User: The target is a rhodanese domain-containing protein.

Target sequence: MYEITPAEAKARLEAGEAKLIDVRERVEWETARIEGSELVPMGDLRQELQRLEALAEESLLVIVCHHGVRSLRVVNWLRSQGVDNCVSMAGGIERWSTQVDAAVPRY

Starting antibody Fv: VH: QVQLVQSGAEVKKPGSSVKVSCKASGGNFSKSDDSWVRQAPGQGLEWMGSIELGLGFENYAQKFQGRVTITADESTSTAYMELSSLRSEDTAVYYCARSYNDFFYHWGQGTLVTVSS VL: DIQMTQSPSSVSASVGDRVTITCRASQGVYGYINWYQQKPGKAPKLLIYAADNLESGVPSRFSGSGSGTDFTLTISSLQPEDFATYYCQQDGLPQTFGQGTKVEIK

A model of the two together, with the target as the first chain:
């Protein structure tokens, strides 16, 4: 399973079973973000790989970007590196805003 | 606005290789995906592969696996597609397309590669 | 791999006609469906992203819809400048394109 819906992601986060990793740029993060998410911009992922691997041992990593395309590619990459406990949030922040939490702005 | 400029047309002999470049003016290199799509005369669009530029992570269509190599040079904001063991059916226009904000591909002007004896 | 099948292969229509192009995926698409317009001698141009979102600067007569395996591009009132070939694309990995639909103006 490579993807998770925003609704299912919310349920897992509220249960303490998942961590939300946002791979967008800081300027996008400052414009709109999911409360409780951790910002790890795309260009930093190689440096953060060991830490993300350790986090994935404890929790499902839910990777998010603006629309879900880049986050899916990040999941493909993470799994190629041996980090298997990760999924992409389908539709990204955009779908989260429209389906889960309207307080998160669209941009 | 991202502008993509590709290298010029090439005429190649069967069995040789071609390397097409795609240089961006603008955009954020490390946050971009560079995809290569070709179009034979009178035919549709065919995805060849892509590279996630920030990660250096490549994906190739199965048809081209082993013949195509996509690379990038961050210092010049340039991506390259090299296709080896050329055949006459590889005659096509080769496009680069570079994503911005996930879905907003900007396309290069295309590079005609003609493979003939 | 997800295969994309477009129909019709071509359509001949008059200015003002409503044109509908369909794209069917061989299995459920977990990436996104995008639509492109390509005029002769030009690179493709993005019209619709993520099934139903209109790209900036694209006329509102273009719209997209669909989910699961069935997707549609609609031109509500065909204009002379809409003579082109249209492609759907699923942008998962590997990416795949439909075979294209040529729209000809009578």
């Amino acid at each position: 399973m490579y993807e998770i819906t925003p609704a299912e992601a919310k349920a897992r986060l509220e249960a303490g079973e998942a961590k939300l990793i946002d791979v967008r740029e800081r300027v996008e993060w400052e414009t709109a973000r999911i409360e409780g998410s951790e910002l790890v911009p795309m260009g930093d992922l190689r440096q953060e790989l060991q830490r993300l691997e350790a986090l994935a041992e404890e929790s499902l990593l839910v990777i998010v970007c603006h629309h879900g395309v880049r986050s899916l590619r990040v999941v493909n990459w993470l799994r190629s590196q041996g980090v298997d406990n990760c999924v992409s949030m389908a539709g990204g922040i955009e779908r989260w805003s429209t389906q889960v939490d309207a307080a998160v702005p669209r941009y | 606005q991202v502008q993509l400029v590709q290298s010029g047309a090439e005429v190649k002999k069967p069995g040789s290789s071609v390397k097409v470049s795609c240089k961006a003016s603008g955009g954020n290199f490390s946050k971009s995906d560079d995809s290569w799509v070709r179009q034979a005369p009178g035919q549709g669009l065919e995805w060849m592969g892509s590279i996630e530029l920030g990660l250096g992570f490549e994906n190739y269509a199965q048809k081209f696996q082993g013949r195509v190599t996509i690379t990038a040079d961050e210092s010049t904001s340039t991506a390259y597609m090299e296709l080896s063991s050329l055949r006459s059916e590889d005659t096509a226009v080769y496009y680069c397309a570079r994503s911005y904000n996930d879905f907003f591909y900007h396309w290069g002007q295309g590079t005609l590669v003609t493979v003939s004896s | 791999d997800i295969q994309m099948t477009q129909s019709p292969s071509s359509v001949s229509a008059s200015v003002g006609d409503r044109v509908t192009i369909t794209c069917r995926a061989s299995q459920g698409v977990y990436g996104y469906i995008n639509w492109y317009q390509q005029k002769p001698g030009k690179a493709p141009k993005l019209l619709i992203y993520a099934a139903d979102n209109l790209e900036s600067g694209v006329p509102s007569r273009f719209s997209g819809s669909g989910s699961g395996t069935d997707f549609t591009l609609t031109i509500s009132s065909l204009q002379p400048e809409d003579f082109a070939t249209y492609y759907c694309q699923q942008d998962g990995l590997p990416q795949t394109f439909g075979q294209g639909t040529k729209v000809e103006i009578k």

All structures and binding outcomes here are computed predictions, with nothing measured.

The first variant is H:L55R, with H: and L: marking the binder's heavy and light chains, target residues unprefixed, and each chain numbered sequentially. In CDR-H2, H:Leu55 rests against Met42, Leu45 and Trp77 and makes a backbone hydrogen bond to Arg46. Does the replacement weaken or strengthen binding?

Reply: It sharply weakens predicted binding, so the starting design remains the running best. No reliable bound arrangement emerges. A charged arginine probably suits this hydrophobic patch poorly, since burying it means giving up favorable interactions with water.

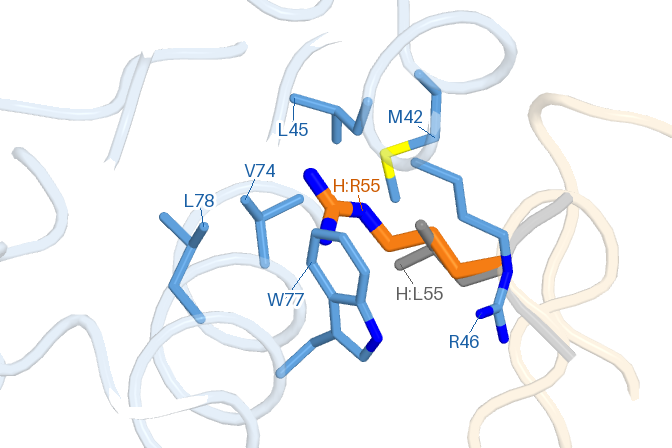
H:L55R is overlaid on the earlier pose near Met42, Leu45, Arg46 and Trp77, with the old side chain gray, the new one orange and target residues blue. Throughout, dashed lines are the polar contacts of just the one model drawn; the discussion ignores those that don't recur across predictions.

User: H:Phe103 contacts His67 and Val69, H:Tyr105 hydrogen-bonds to Arg73, and L:Tyr30 grazes Glu3 and Leu72. Could H:F103S, H:Y105K and L:Y30N give a tighter hold?

Reply: No, the modelled hold stays similar, and the replacements are not kept. Both CDR-H3 positions lose consistent contact with the target, while L:Asn30 only brushes Leu72. The lost interactions may contribute little in this design.

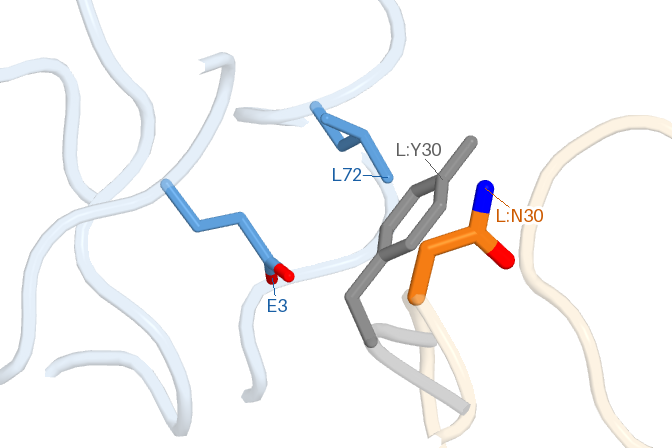
L:Y30N is shown beside the target's Glu3 and Leu72.

User: H:Gly56 lightly touches Arg46. H:Asp102, in CDR-H3, hydrogen-bonds to the His67 backbone and lies against Val69 and Arg70. Does the variant with H:G56P and H:D102H lose affinity?

Reply: Yes, much of the predicted affinity is lost, and the running best stands. The variant cannot be placed on the target with confidence. Proline may distort CDR-H2, or histidine may fit badly where the small acid sat, but the two effects cannot be separated.

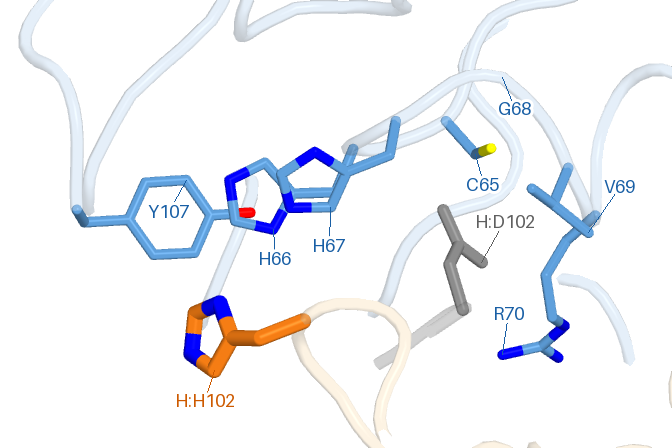
H:D102H is overlaid on the earlier pose beside target residues Cys65 through Arg70.

User: H:Asp33, in CDR-H1, forms a salt bridge with Arg73, H:Phe103 meets His67 and Val69, and L:Asp91, in CDR-L3, skims Val69 and Arg73. Do H:D33H, H:F103Y and L:D91I weaken or strengthen binding?

Reply: They greatly strengthen predicted binding, and this variant becomes the running best. H:His33 lies against Arg73 and hydrogen-bonds to it, H:Tyr103 keeps the same partners, and L:Ile91 settles against Val69. A hydrophobic neighbor plausibly suits that valine better than a carboxylate does, although no single replacement can take the credit.

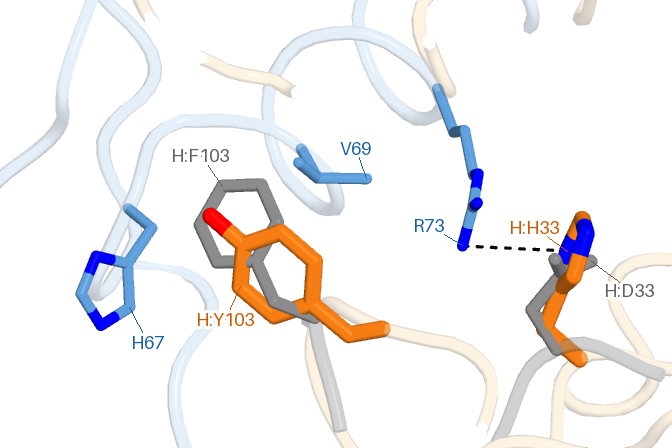
H:F103Y and H:D33H are shown with the target's His67, Val69 and Arg73.

User: H:Asp102 now bonds to the backbones of His67 and Arg70 and forms a salt bridge with Arg70. L:Tyr30 contacts Glu3 and Ala90, and H:Leu55 still covers its hydrophobic patch. Could H:L55Y, H:D102Q and L:Y30K tighten the hold?

Reply: No, the computed hold is far looser, so none is carried forward. There is no dependable complex to inspect. Glutamine removes the charge that paired with Arg70, and tyrosine may crowd the leucine's site, but either explanation is tentative.

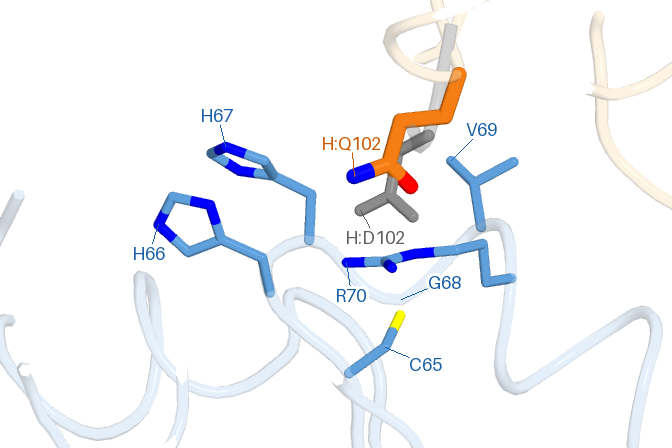
H:D102Q is shown with target residues Cys65 through Arg70.

User: H:Leu55 touches Met42, Leu45 and Trp77, while H:Tyr103 touches His67 and Val69. Does the variant with H:L55H and H:Y103F lose affinity?

Reply: Yes, predicted affinity falls, and the variant is set aside. H:His55 keeps Met42 and the backbone bond to Arg46 but leaves Leu45 and Trp77, and H:Phe103 retains only His67. Although H:Phe57 picks up Met42 and Leu45, H:Asp102 loses its bond to His67 and H:Lys31 its salt bridge to Glu25. The more polar histidine may cover the patch less well and shift the other loops, though its effect is not isolated.

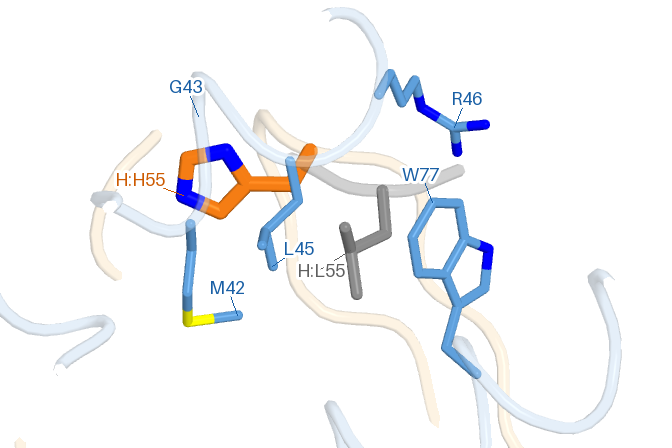
H:L55H is shown among the target's Met42, Leu45, Arg46 and Trp77.

User: H:Tyr103 sits against His67 and Val69, and L:Ala50, in CDR-L2, just reaches His67. Do H:Y103W and L:A50N weaken or strengthen binding?

Reply: Neither; predicted binding is steady, and the running best is unchanged. H:Trp103 keeps His67 but loses Val69, while L:Asn50 gains a hydrogen bond to His67. The gain and loss may offset each other.

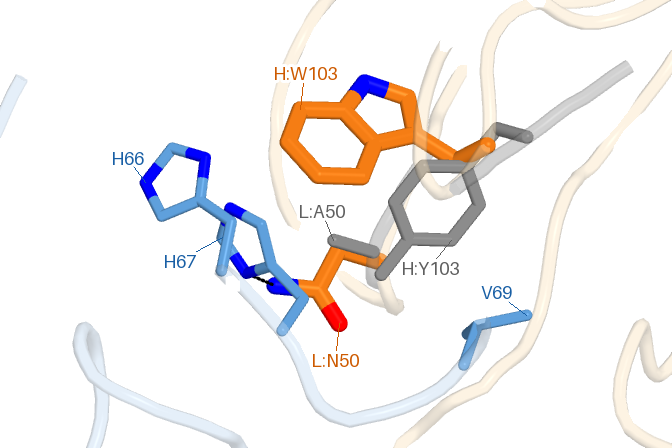
H:Y103W and L:A50N are shown near the target's His66, His67 and Val69.

User: H:Lys31, in CDR-H1, leans on Glu25 and forms a salt bridge with it, and H:Asn101, in CDR-H3, grazes Arg70. Could H:K31L and H:N101K give a tighter hold?

Reply: Yes, a tighter hold is predicted, and both join the running best. H:Leu31 stays against Glu25 without the salt bridge, H:Lys101 brushes Glu28 and Arg70, and H:Glu52 shifts its packing from Met42 to Arg73. A positive charge near Glu28 may help, but these contacts do not clearly explain the gain.

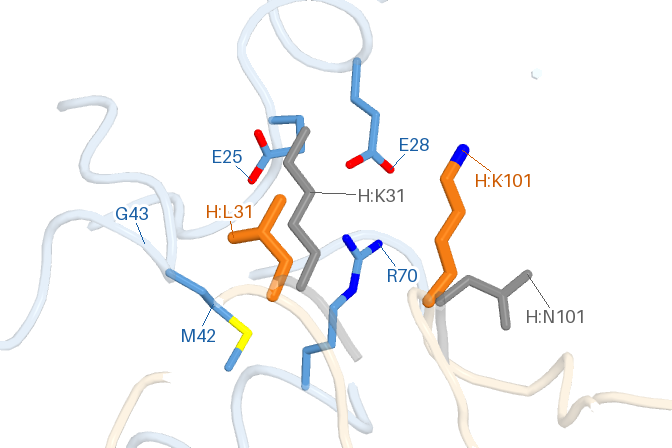
H:K31L and H:N101K are shown with the target's Glu25, Glu28 and Arg70.

User: H:Asp102 nestles against His67, Val69 and Arg70, with its hydrogen bonds to the target backbone and its salt bridge. Does the H:D102S variant lose affinity?

Reply: Yes, computed affinity is lost, so aspartate stays. Serine makes only glancing contact with His67, and L:Tyr32 loses a hydrogen bond to the Gly91 backbone. This lone replacement suggests that the carboxylate matters: it can accept backbone hydrogen bonds while pairing with Arg70, a combination that a short, neutral serine cannot reproduce.

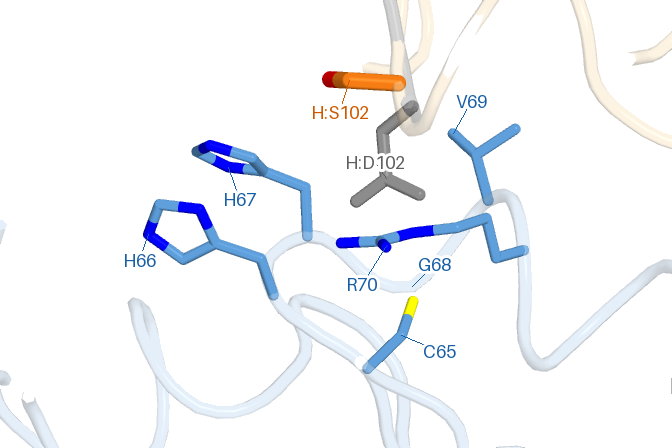
H:D102S is shown beside target residues Cys65 through Arg70.

User: H:Leu55 currently contacts Trp77 and makes its backbone bond to Arg46. Nearby, H:Phe57 lies along a target helix at Asn76, Trp77 and Ser80. Do H:L55M and H:F57N weaken or strengthen binding?

Reply: They weaken predicted binding severely and are dropped. Methionine preserves the leucine's contacts, but H:Asn57 reaches only Trp77. In the light chain, L:Leu93 loses Asn76, and L:Tyr32 trades its Gly91 bond for contact with Glu3. Losing the broad aromatic surface against the helix is a plausible cause, though methionine may contribute.

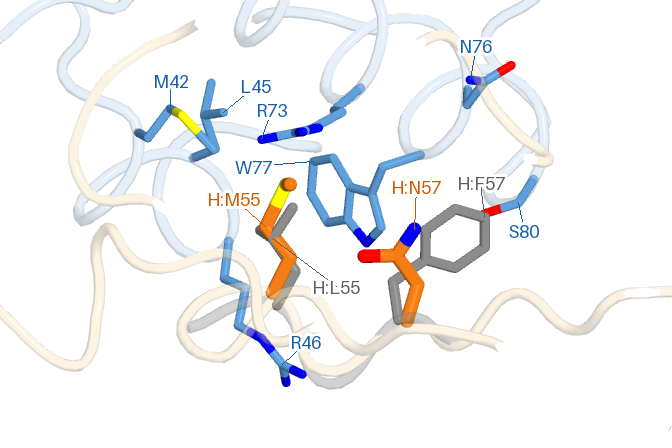
H:L55M and H:F57N are shown with the target's Arg46, Asn76, Trp77 and Ser80.

User: H:Gly54, in CDR-H2, makes a backbone hydrogen bond to Arg46. Could H:G54A give the binder a tighter hold?

Reply: Yes, the modelled hold is tighter, making this the running best. Alanine gives up that bond and rests on Met42, which H:Leu55 also regains, while H:Glu52 loses its packing against Arg73. The added methyl group probably improves hydrophobic coverage of the methionine enough to outweigh those losses.

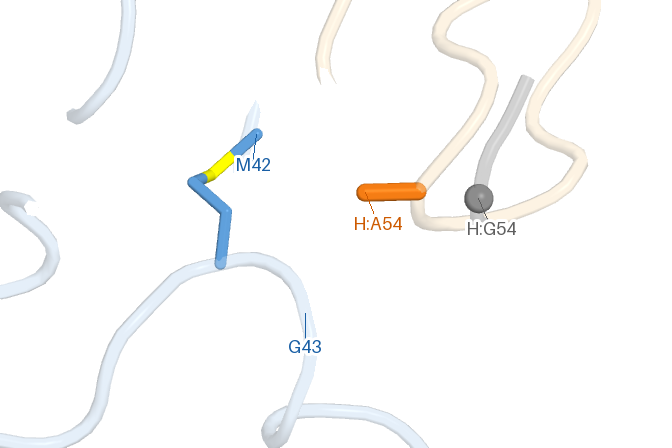
H:G54A is shown next to the target's Met42 and Gly43.

User: H:Glu52 now touches Met42 and forms a salt bridge with Arg73. L:Tyr30, in CDR-L1, contacts Glu3 and Ala90, and L:Gly92, in CDR-L3, skims Leu72. Does the variant with H:E52L, L:Y30D and L:G92F lose affinity?

Reply: Yes, predicted affinity drops steeply, and the running best stands. H:Leu52 touches Met42 and Arg73 without a salt bridge, and H:His33 loses its hydrogen bond to Arg73. L:Asp30 pairs with Arg95 but sits near the like-charged Glu3, while L:Phe92 meets Glu3 and Leu72. Either the lost charge pair or the new repulsion could be responsible.

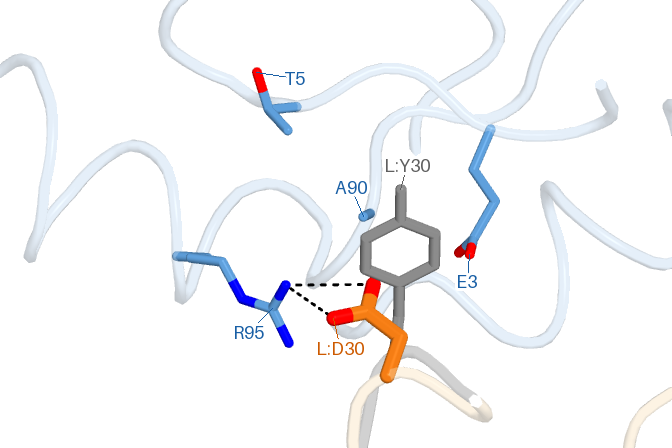
L:Y30D is shown with the target's Glu3, Thr5, Ala90 and Arg95.

User: Suppose H:Glu52 stays, and the only changes are at L:Tyr30, against Glu3 and Ala90, and L:Gly92, near Leu72. Do L:Y30D and L:G92F weaken or strengthen binding?

Reply: Neither; computed binding is steady, and the pair is not adopted. Both new residues make the same contacts as in the previous variant, and L:Tyr32 loses Leu72. Since these two variants differ only by H:E52L, the comparison points to that replacement as the source of the steep drop.

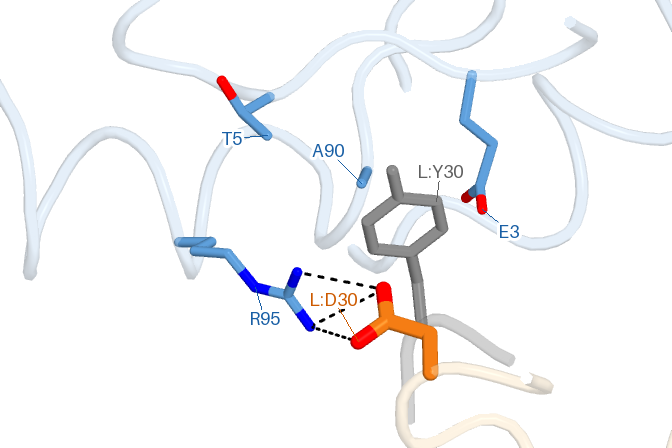
L:Y30D is shown in this variant near the target's Glu3, Thr5, Ala90 and Arg95.

User: What about leaving L:Gly92 alone while replacing H:Glu52, at Met42 and Arg73, and L:Tyr30, at Glu3 and Ala90? Could H:E52L with L:Y30D tighten the hold?

Reply: No, a far looser hold is predicted, so neither is kept. L:Asp30 again pairs with Arg95, adding a backbone hydrogen bond, and H:Leu52 again touches Met42 and Arg73. This time H:His33 keeps its bond, which supports the inference that the costly change is removing the negative charge beside Arg73.

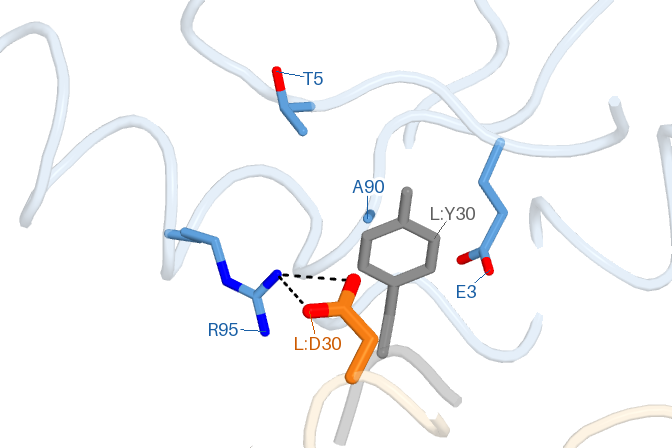
L:Y30D is drawn alongside the target's Glu3, Thr5, Ala90 and Arg95.

User: L:Gln95, in CDR-L3, makes only faint contact with Arg73. Does the L:Q95Y variant lose affinity?

Reply: No, predicted affinity is preserved, and the running best keeps glutamine. Tyrosine adds a hydrogen bond to Arg73. That arginine already has H:His33 and H:Glu52 as partners, so another may offer little net benefit.

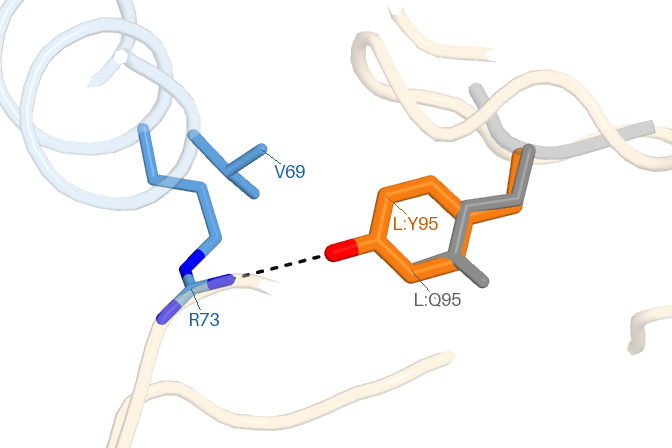
L:Q95Y is shown with the target's Val69 and Arg73.

User: H:Tyr100, in CDR-H3, has no consistent contact with the target. Does H:Y100D weaken or strengthen binding?

Reply: Neither; modelled binding is about the same, and tyrosine stays. The aspartate only grazes Arg70, probably too peripherally to form a useful charge pair.

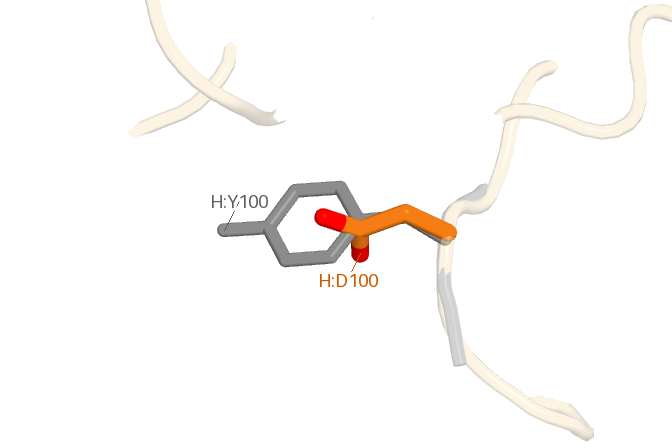
H:Y100D is shown with no target residue close enough to be drawn.

User: H:Lys101 rests against Glu28 and Arg70, and H:Asp102 bonds to His67 and Arg70. L:Tyr32, in CDR-L1, hydrogen-bonds to Glu3 and also contacts Gly68, Val69 and Leu72. Could H:K101R, H:D102L and L:Y32F give a tighter hold?

Reply: No, the predicted hold is much looser, and the running best remains. No trustworthy bound structure emerges. Leucine cannot supply the aspartate's polar interactions, consistent with the serine result, and phenylalanine lacks the hydroxyl for bonding to Glu3. Each replacement's share of the loss is unknown.

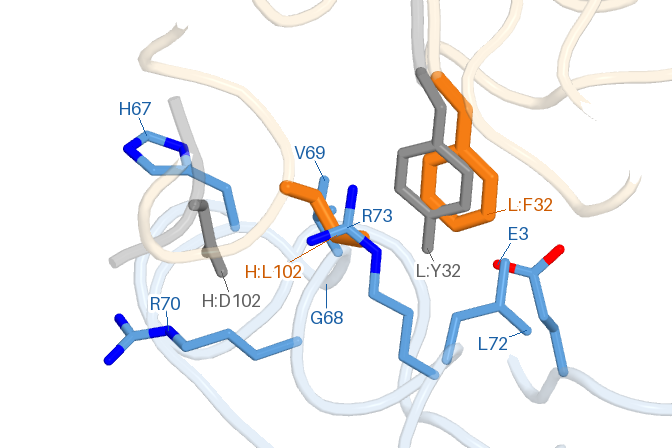
L:Y32F and H:D102L are overlaid on the earlier pose near the target's Glu3, His67, Val69, Arg70 and Leu72.

User: Which design is best overall, and what does this target want from a binder?

Reply: The best carries H:K31L, H:D33H, H:G54A, H:N101K, H:F103Y and L:D91I, and is predicted to bind far better than the start, with a confidently modelled interface.

Final sequence: VH: QVQLVQSGAEVKKPGSSVKVSCKASGGNFSLSHDSWVRQAPGQGLEWMGSIELALGFENYAQKFQGRVTITADESTSTAYMELSSLRSEDTAVYYCARSYKDYFYHWGQGTLVTVSS VL: DIQMTQSPSSVSASVGDRVTITCRASQGVYGYINWYQQKPGKAPKLLIYAADNLESGVPSRFSGSGSGTDFTLTISSLQPEDFATYYCQQIGLPQTFGQGTKVEIK

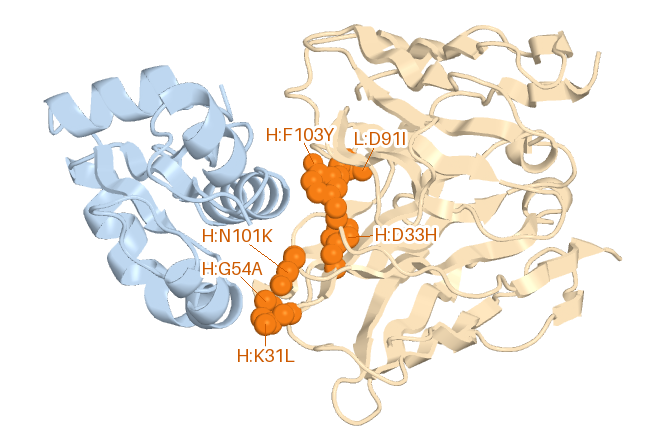
The final complex shows the target in pale blue and the binder in pale orange, with side chains that differ from the start as orange spheres.

The predictions favor two well-placed acids: H:Asp102 against the His67 and Arg70 backbones and the Arg70 side chain, and H:Glu52 paired with Arg73. They also favor a hydrophobic CDR-H2 face, with small H:Ala54 on Met42, aliphatic H:Leu55 across Met42, Leu45 and Trp77, and aromatic H:Phe57 along Asn76, Trp77 and Ser80.

Hydrogen-bonding H:His33 at Arg73, nonpolar L:Ile91 at Val69 and aromatic H:Tyr103 at His67 are favored as a group, as is the pair H:Leu31 and H:Lys101. L:Tyr32 extends the interface to Glu3 and Leu72.

The predictions argue against removing either acid or putting arginine at H:55 and, less certainly, against polar rings at H:55 or a small polar residue at H:57. Variants that add polar bonds from L:30, L:50 or L:95 bring no predicted gain, so a new contact alone is weak evidence of a better design.